# An antibody Fv against an ACT domain

A leucine lies on a beta strand of the target, a greasy side chain among arginines, glutamates and aspartates. It belongs to an ACT domain-containing protein from Nitrososphaerota, and the binder is an antibody Fv.

Target: MSRRRLLVRLSNSYEAVLKLLLFAKQGRISLRELHLKSDDDEISAEMVVEAPPEKVDWFVKKASGSPIVIECRSLE

Starting design: VH: EVQLQQSGPELVKPGASVKISCKASGYTDTFVFIHWVKQSHGKSLEWVGYTYPSWEHTGYNQKFKSKATLTLDNSSRTAYMELRSLTSEDSAVYYCVRSYPPLFFSPKDYWGQGTTLTVSS VL: DIKMTQSPSSMYASLGERVTITCKASQGIRNFLSWFQQKPGKSPKTLIYRATKLKDGVPSRFSGSGSGQDYSLTISSLEYEDMGIYYCLQTHELPATFGAGTKLELK

Structure prediction before any mutation:
Amino acid sequence: MSRRRLLVRLSNSYEAVLKLLLFAKQGRISLRELHLKSDDDEISAEMVVEAPPEKVDWFVKKASGSPIVIECRSLE
Amino acid sequence: EVQLQQSGPELVKPGASVKISCKASGYTDTFVFIHWVKQSHGKSLEWVGYTYPSWEHTGYNQKFKSKATLTLDNSSRTAYMELRSLTSEDSAVYYCVRSYPPLFFSPKDYWGQGTTLTVSS
Amino acid sequence: DIKMTQSPSSMYASLGERVTITCKASQGIRNFLSWFQQKPGKSPKTLIYRATKLKDGVPSRFSGSGSGQDYSLTISSLEYEDMGIYYCLQTHELPATFGAGTKLELK
């Protein structure tokens, strides 16, 4: 179990936000905080999650491979 | 409009340390990176690292990890870069850059005016 | 580290000429590339972000293209105020890395 900070850039749409949350649900990621801000035609998300490192790595790879997620990056 | 105001030019001797400041005004959002960029000889640009005010997190280009210390004072909205054990190779113009979101350059990035550091004996 | 190879290192061009500057990355960077213009004594200014997107307030004669490892900045018709040094930057992986720059001078 580790607490990880993730920064995500999304398309500015409800679908992008819902997909991000769906990925977190699928990975059984405990979502502690989610802060969203719209910037131009994109959304920036700060996520604080708590999960085993391998599940967080899965989530980052899953999000990064999705066409409506522009970038997903972990800060340690 | 967002403005980044950097501290003035520095003339220092080899072996000394210097601390360059970068103060943000006109904007209070913590969803930004403050990057530092070194420009040598008026041409060559190198990314030094960043601070992320929202989480008080700092990341470095490994090349600069032993040379630079990046800090942040959220109360004054001021980022700092300290350079230590100065040599003539550290003579450059140093910029701070605000960008959205982390590590992406966006239409709202802003560059400070630059701080000229001259290291001479 | 991703190496950015920018070409040419310098060039002369006439007013109204079409100018193209290139950057090649040592690996794919998924369009996480920006183009900057720097005039003498001034801070760099962003022209293009995400490889192809024009920053607000930048003249439409500037355009970006490319994908994968190969990217270009084009000025469709060179104007006097376009003199300066142009840089690319990749932000796909840390450390973020710049091209060496292209000095653009008028004939």

Numbering is sequential along each chain. Binder residues are marked VH or VL, and all others are the target's. Every structure and binding effect here comes from computation rather than measurement. Each mutant is compared with the parent, the best design so far.

## 1. VH Y52P

VH Y52, in CDR-H2, lies against target L7 and E46 and hydrogen-bonds to E46. With proline, predicted affinity falls sharply, and no reliable pose emerges. Proline has neither the aromatic face nor the hydroxyl, and it may also distort the loop.

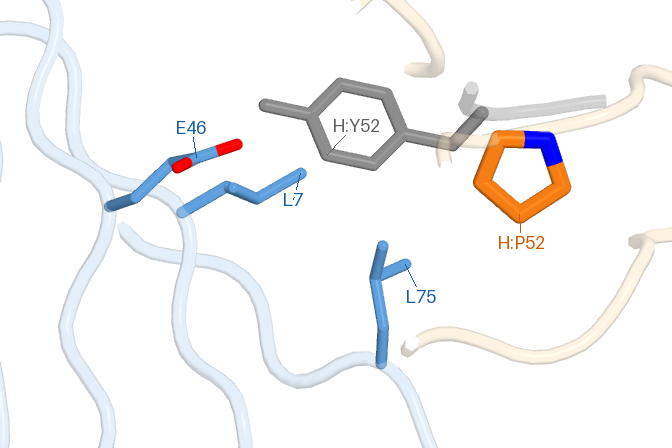
VH Y52P, laid onto the parent's pose near target L7, E46 and L75, with the old side chain gray, the new one orange and target residues blue. The close-ups each come from a single predicted structure, whose polar contacts are dashed; a bond that most other predictions lack is treated as absent in the text.

## 2. VH D29L/F31W

In CDR-H1, VH D29 forms a salt bridge with target K37, and VH F31 rests on H35, K37, S44 and E46. Predicted affinity barely moves. Tryptophan reaches L36 and A45 too, but leucine makes no lasting contact, and VH S54 loses its hydrogen bond to E46. Gains and losses may cancel.

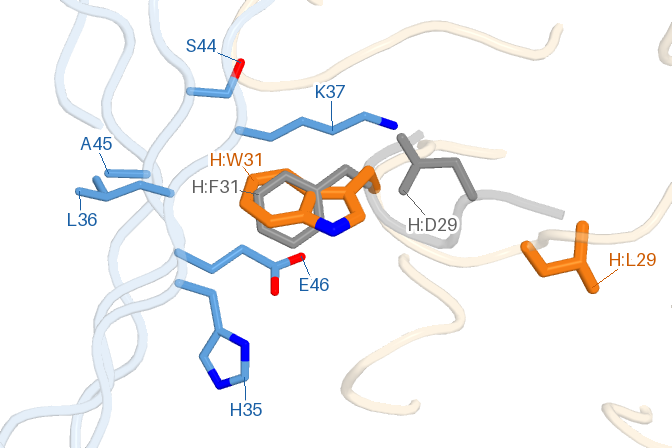
VH D29L/F31W beside target H35, K37, S44 and E46.

## 3. VH K108Y, VL R50K

VH K108 pairs with target D39, while VL R50 pairs with E42, touches I70 and sits near the like-charged R9. The mutations are predicted to be harmless. Neither new side chain holds a contact, though the VH F104 backbone gains a hydrogen bond to E71. These salt bridges seem dispensable.

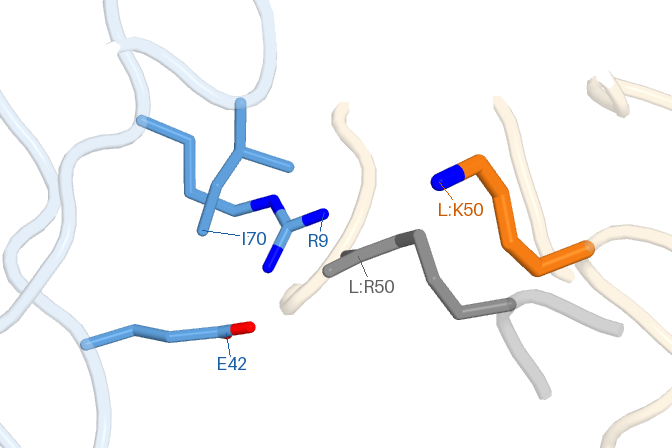
VL R50K near target R9, E42 and I70.

## 4. VH W55E/P107R

VH W55 covers target R5, L7, E46, V48 and L75, whereas VH P107 has no stable contact. This mutant is less likely to bind, by the model, and its pose is uncertain. Glutamate would put a charge beside leucines and E46, though losing the proline could also matter.

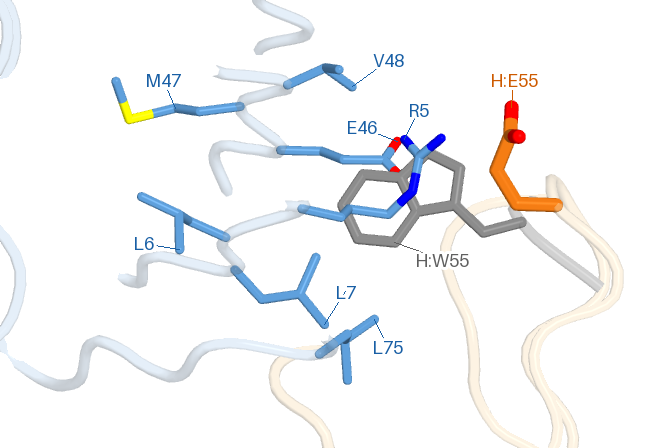
VH W55E among target R5, L7, E46, V48 and L75.

## 5. VH Y100R

VH Y100, in CDR-H3, only grazes target R9 and D39. Arginine leaves predicted affinity essentially unchanged. It does form a salt bridge with D39, but the nearby positive R9, or the cost of shedding water, may offset that.

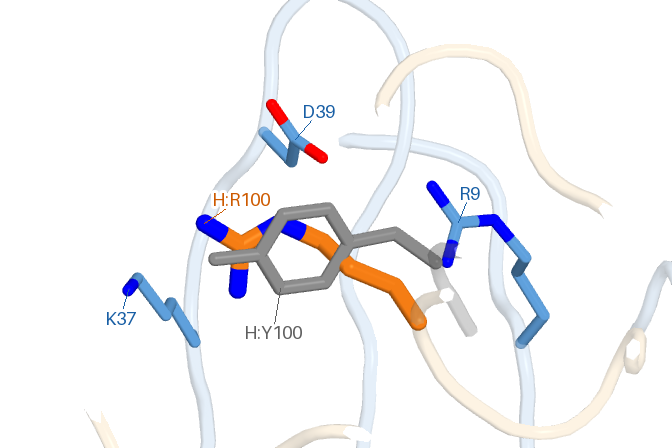
VH Y100R near target R9, K37 and D39.

## 6. VH F33G

VH F33 presses against target L7. Glycine is predicted to weaken binding, and the model finds no dependable pose. Removing the ring probably uncovers the leucine and loosens CDR-H1.

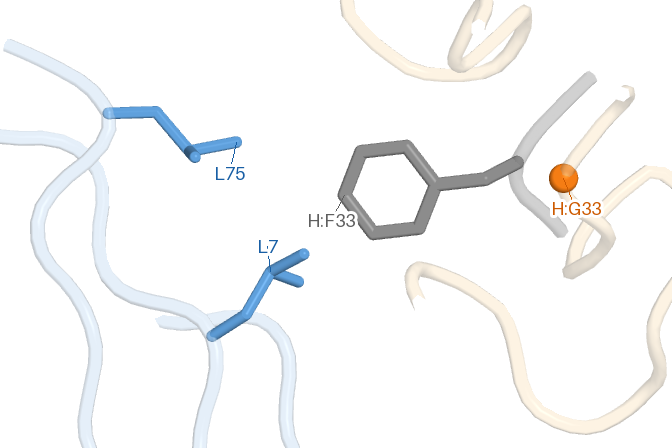
VH F33G beside target L7 and L75.

## 7. VH F31M/S99T

VH F31 contacts target H35, K37, S44 and E46, and VH S99 has no lasting partner. Predicted affinity rises, and this mutant becomes the parent. Methionine trades H35 for A45, threonine stays off the target, and the VH K108 bridge to D39 disappears. A flexible side chain may fit the strands better, or threonine may brace CDR-H3; the two effects cannot be separated.

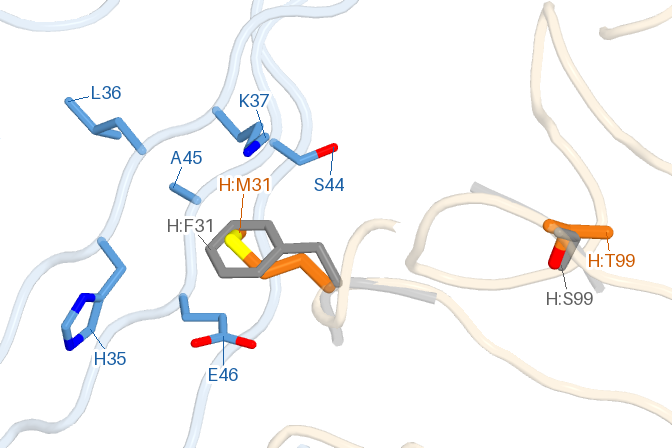
VH F31M/S99T near target H35, K37, S44, A45 and E46.

## 8. VH Y50T/P101R

VH Y50 brushes target L75, and VH P101 sits against L7. The pair is predicted to be very harmful, leaving no trustworthy pose. Arginine may suit the leucine poorly, and either mutation could remove support for the binding loops.

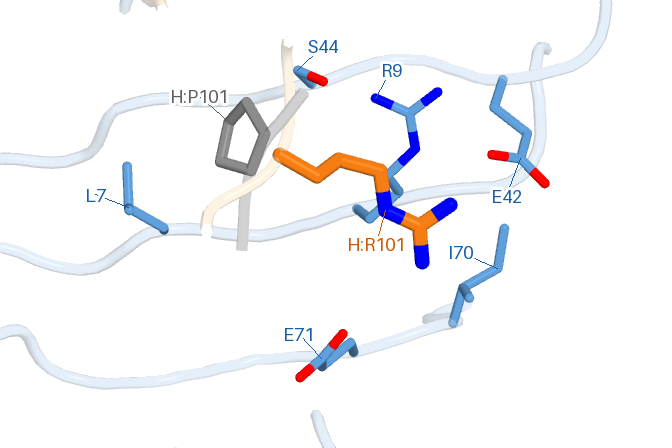
VH P101R, laid onto the parent's pose near target L7, R9, E42 and S44.

## 9. VH Y100R/S106G

VH Y100 lightly touches target R9, D39 and S44, while VH S106 makes no stable contact. Together the mutations are predicted to strengthen binding, and both are carried forward. Arginine lies against R9 and D39 and bridges to D39; VH P102 gains V8, while VH M31 loses A45. Since arginine alone was neutral in mutant 5, it may need glycine's flexibility or the mutations inherited from mutant 7.

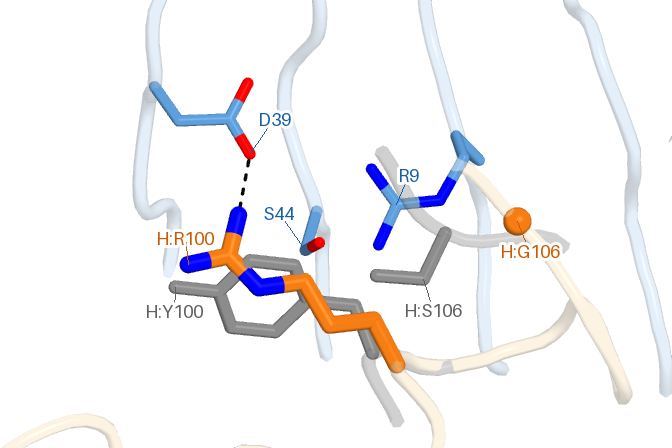
VH Y100R/S106G beside target R9, D39 and S44.

## 10. VH M31T

In this parent, VH M31 lies across target H35, K37, S44 and E46. Predicted affinity falls with threonine, which only skims K37 and E46. Other contacts go too, including a backbone hydrogen bond between VH W55 and R5. Threonine is probably too short to span this patch.

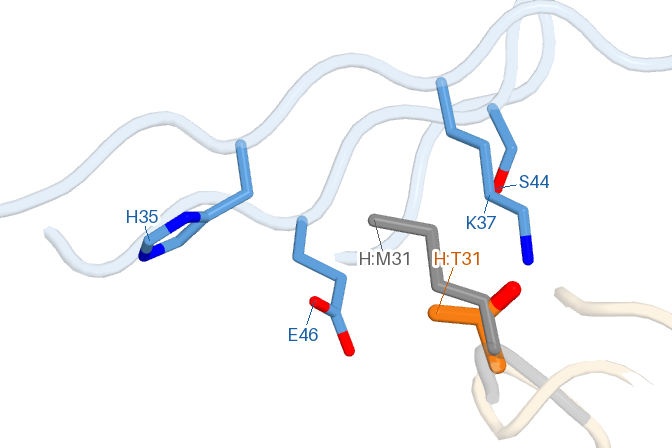
VH M31T facing target H35, K37, S44 and E46.

## 11. VH H57Y, VL T91W

VH H57 touches target L75 and E76, and VL T91 makes a backbone hydrogen bond with R73. By the model, the mutant is less likely to bind. Tyrosine keeps the histidine's contacts, but tryptophan loses the bond and hardly reaches R73. VH F104 picks up R73, while contacts with R5, V8 and D39 are lost. The added bulk may shift the Fv.

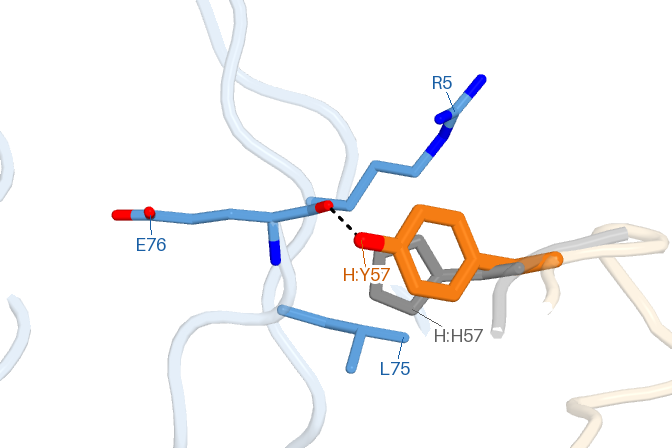
VH H57Y near target R5, L75 and E76.

## 12. VH Y50V/R100W

VH Y50 just reaches target L75, and VH R100 contacts R9 and pairs with D39. Predicted affinity falls steeply, with no credible pose. Tryptophan cannot form the salt bridge, but tyrosine was tolerated there. VH Y50, also replaced in mutant 8, may matter more than its light contact suggests.

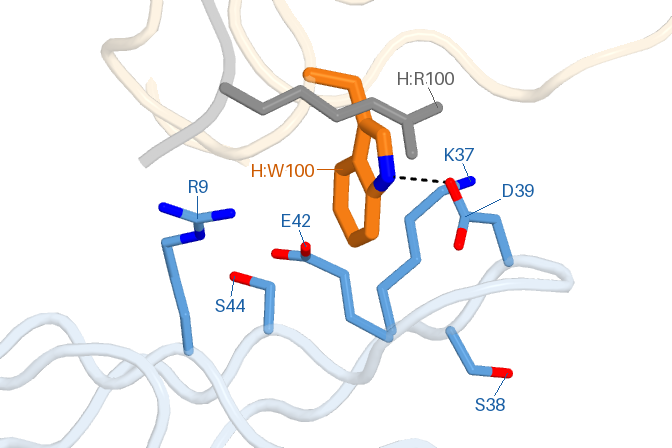
VH R100W among target R9, D39, E42 and S44.

## 13. VH F33Y/S54G

VH F33 rests on target L7 and L75, and VH S54 hydrogen-bonds to E46. The mutations are predicted to weaken binding greatly, and the pose becomes unreliable. A hydroxyl may be unwelcome between the leucines, while glycine removes a partner for E46. Either could be responsible.

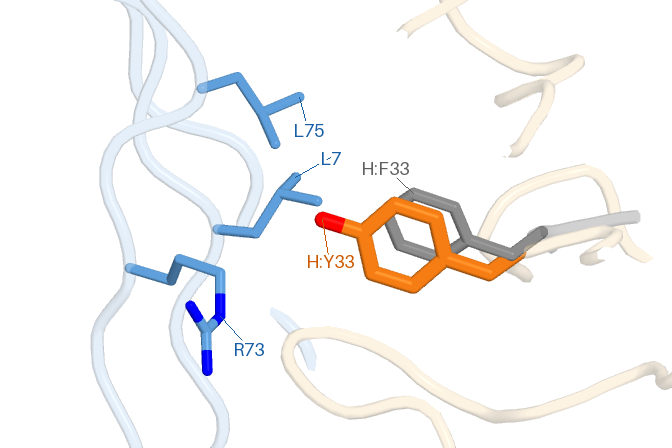
VH F33Y near target L7, R73 and L75.

## 14. VL F32W

VL F32, in CDR-L1, leans on target E71. Tryptophan is predicted to be harmful. It reaches R73 as well, but VH W55 loses its bond to R5, VH R100 its packing on D39, and VL R50 its contact with I70. The larger ring may nudge the rest of the interface out of place.

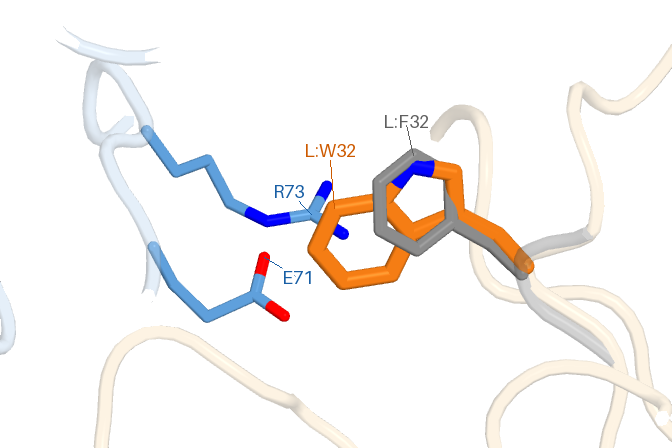
VL F32W beside target E71 and R73, with the parent laid onto the new pose.

## 15. VH F104L

VH F104, in CDR-H3, has no lasting target contact. With leucine, predicted affinity rises, giving a new parent. VH L104 rests on R9 and makes backbone hydrogen bonds with R9 and E71. VH R100 adds a bridge to D41 and a bond to the D39 backbone, although CDR-H2 loses its bond to R5 and its contacts with L75. The smaller side chain probably lets CDR-H3 settle closer to the strands.

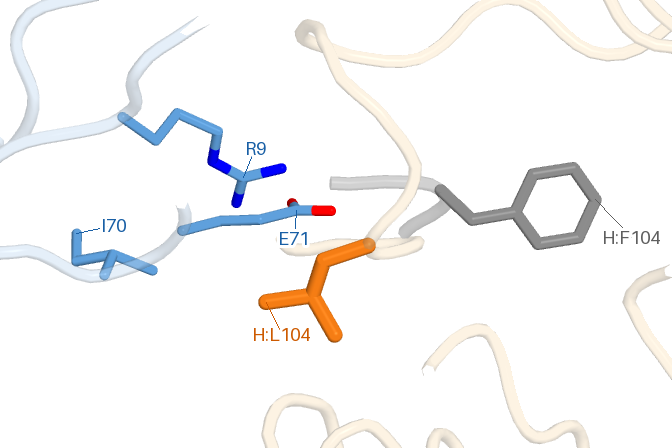
VH F104L near target R9, I70 and E71, with the previous parent laid onto the new pose.

## 16. VH M31F/L104F

VH M31 touches target K37, S44, A45 and E46, and VH L104 bonds to R9 and E71. Restoring both phenylalanines makes the design far less likely to bind, by the model. VH F31 misses A45, VH F104 touches R9 without the backbone bonds, and VH R100 loses its bond to the D39 backbone. This fits mutant 15, though the share due to VH F31 is unknown.

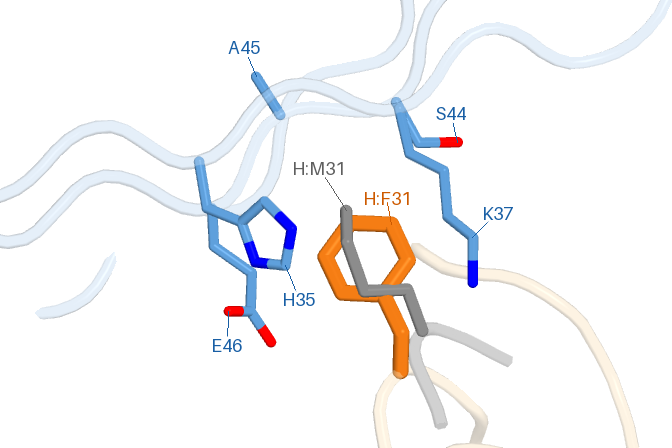
VH M31F facing target K37, S44, A45 and E46.

## What the target asks of a binder

The best design is mutant 15, carrying VH F31M/S99T/Y100R/F104L/S106G with VL unchanged. Its predicted affinity is far above that of the start, and its interface is modelled with moderate confidence.

Final design: VH: EVQLQQSGPELVKPGASVKISCKASGYTDTMVFIHWVKQSHGKSLEWVGYTYPSWEHTGYNQKFKSKATLTLDNSSRTAYMELRSLTSEDSAVYYCVRTRPPLLFGPKDYWGQGTTLTVSS VL: DIKMTQSPSSMYASLGERVTITCKASQGIRNFLSWFQQKPGKSPKTLIYRATKLKDGVPSRFSGSGSGQDYSLTISSLEYEDMGIYYCLQTHELPATFGAGTKLELK

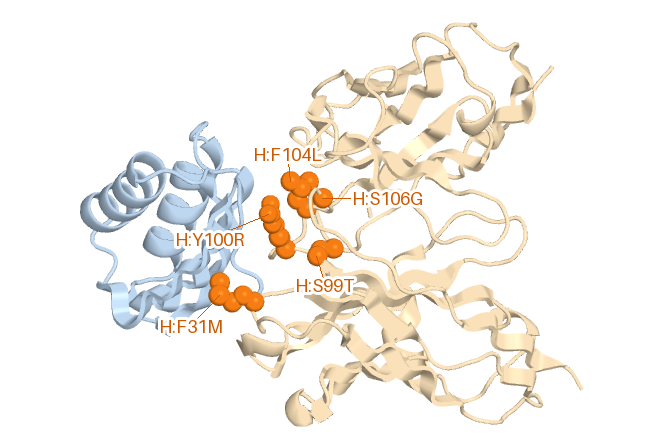
The final complex, with the target pale blue, the binder pale orange and mutated side chains as orange spheres.

The predictions favor aromatic cover for target L7 from VH F33, Y52 and W55, with the hydroxyls of VH Y52 and S54 serving E46. At VH 31 they favor a side chain long enough to span K37, S44 and E46, such as methionine.

In CDR-H3, the favored combination has arginine at VH 100 facing target D39, D41 and E42, leucine at VH 104 and glycine at VH 106. This loop makes backbone hydrogen bonds with R9 and E71, as VL T91 and H92 do with R73.

The predictions disfavor stripping the rings around target L7, shortening VH 31 and enlarging VL 32. Paired mutations also urge caution about replacing VH Y50, enlarging VL 91 or placing charge beside L7. An extra salt bridge or a bigger ring does not by itself raise predicted affinity.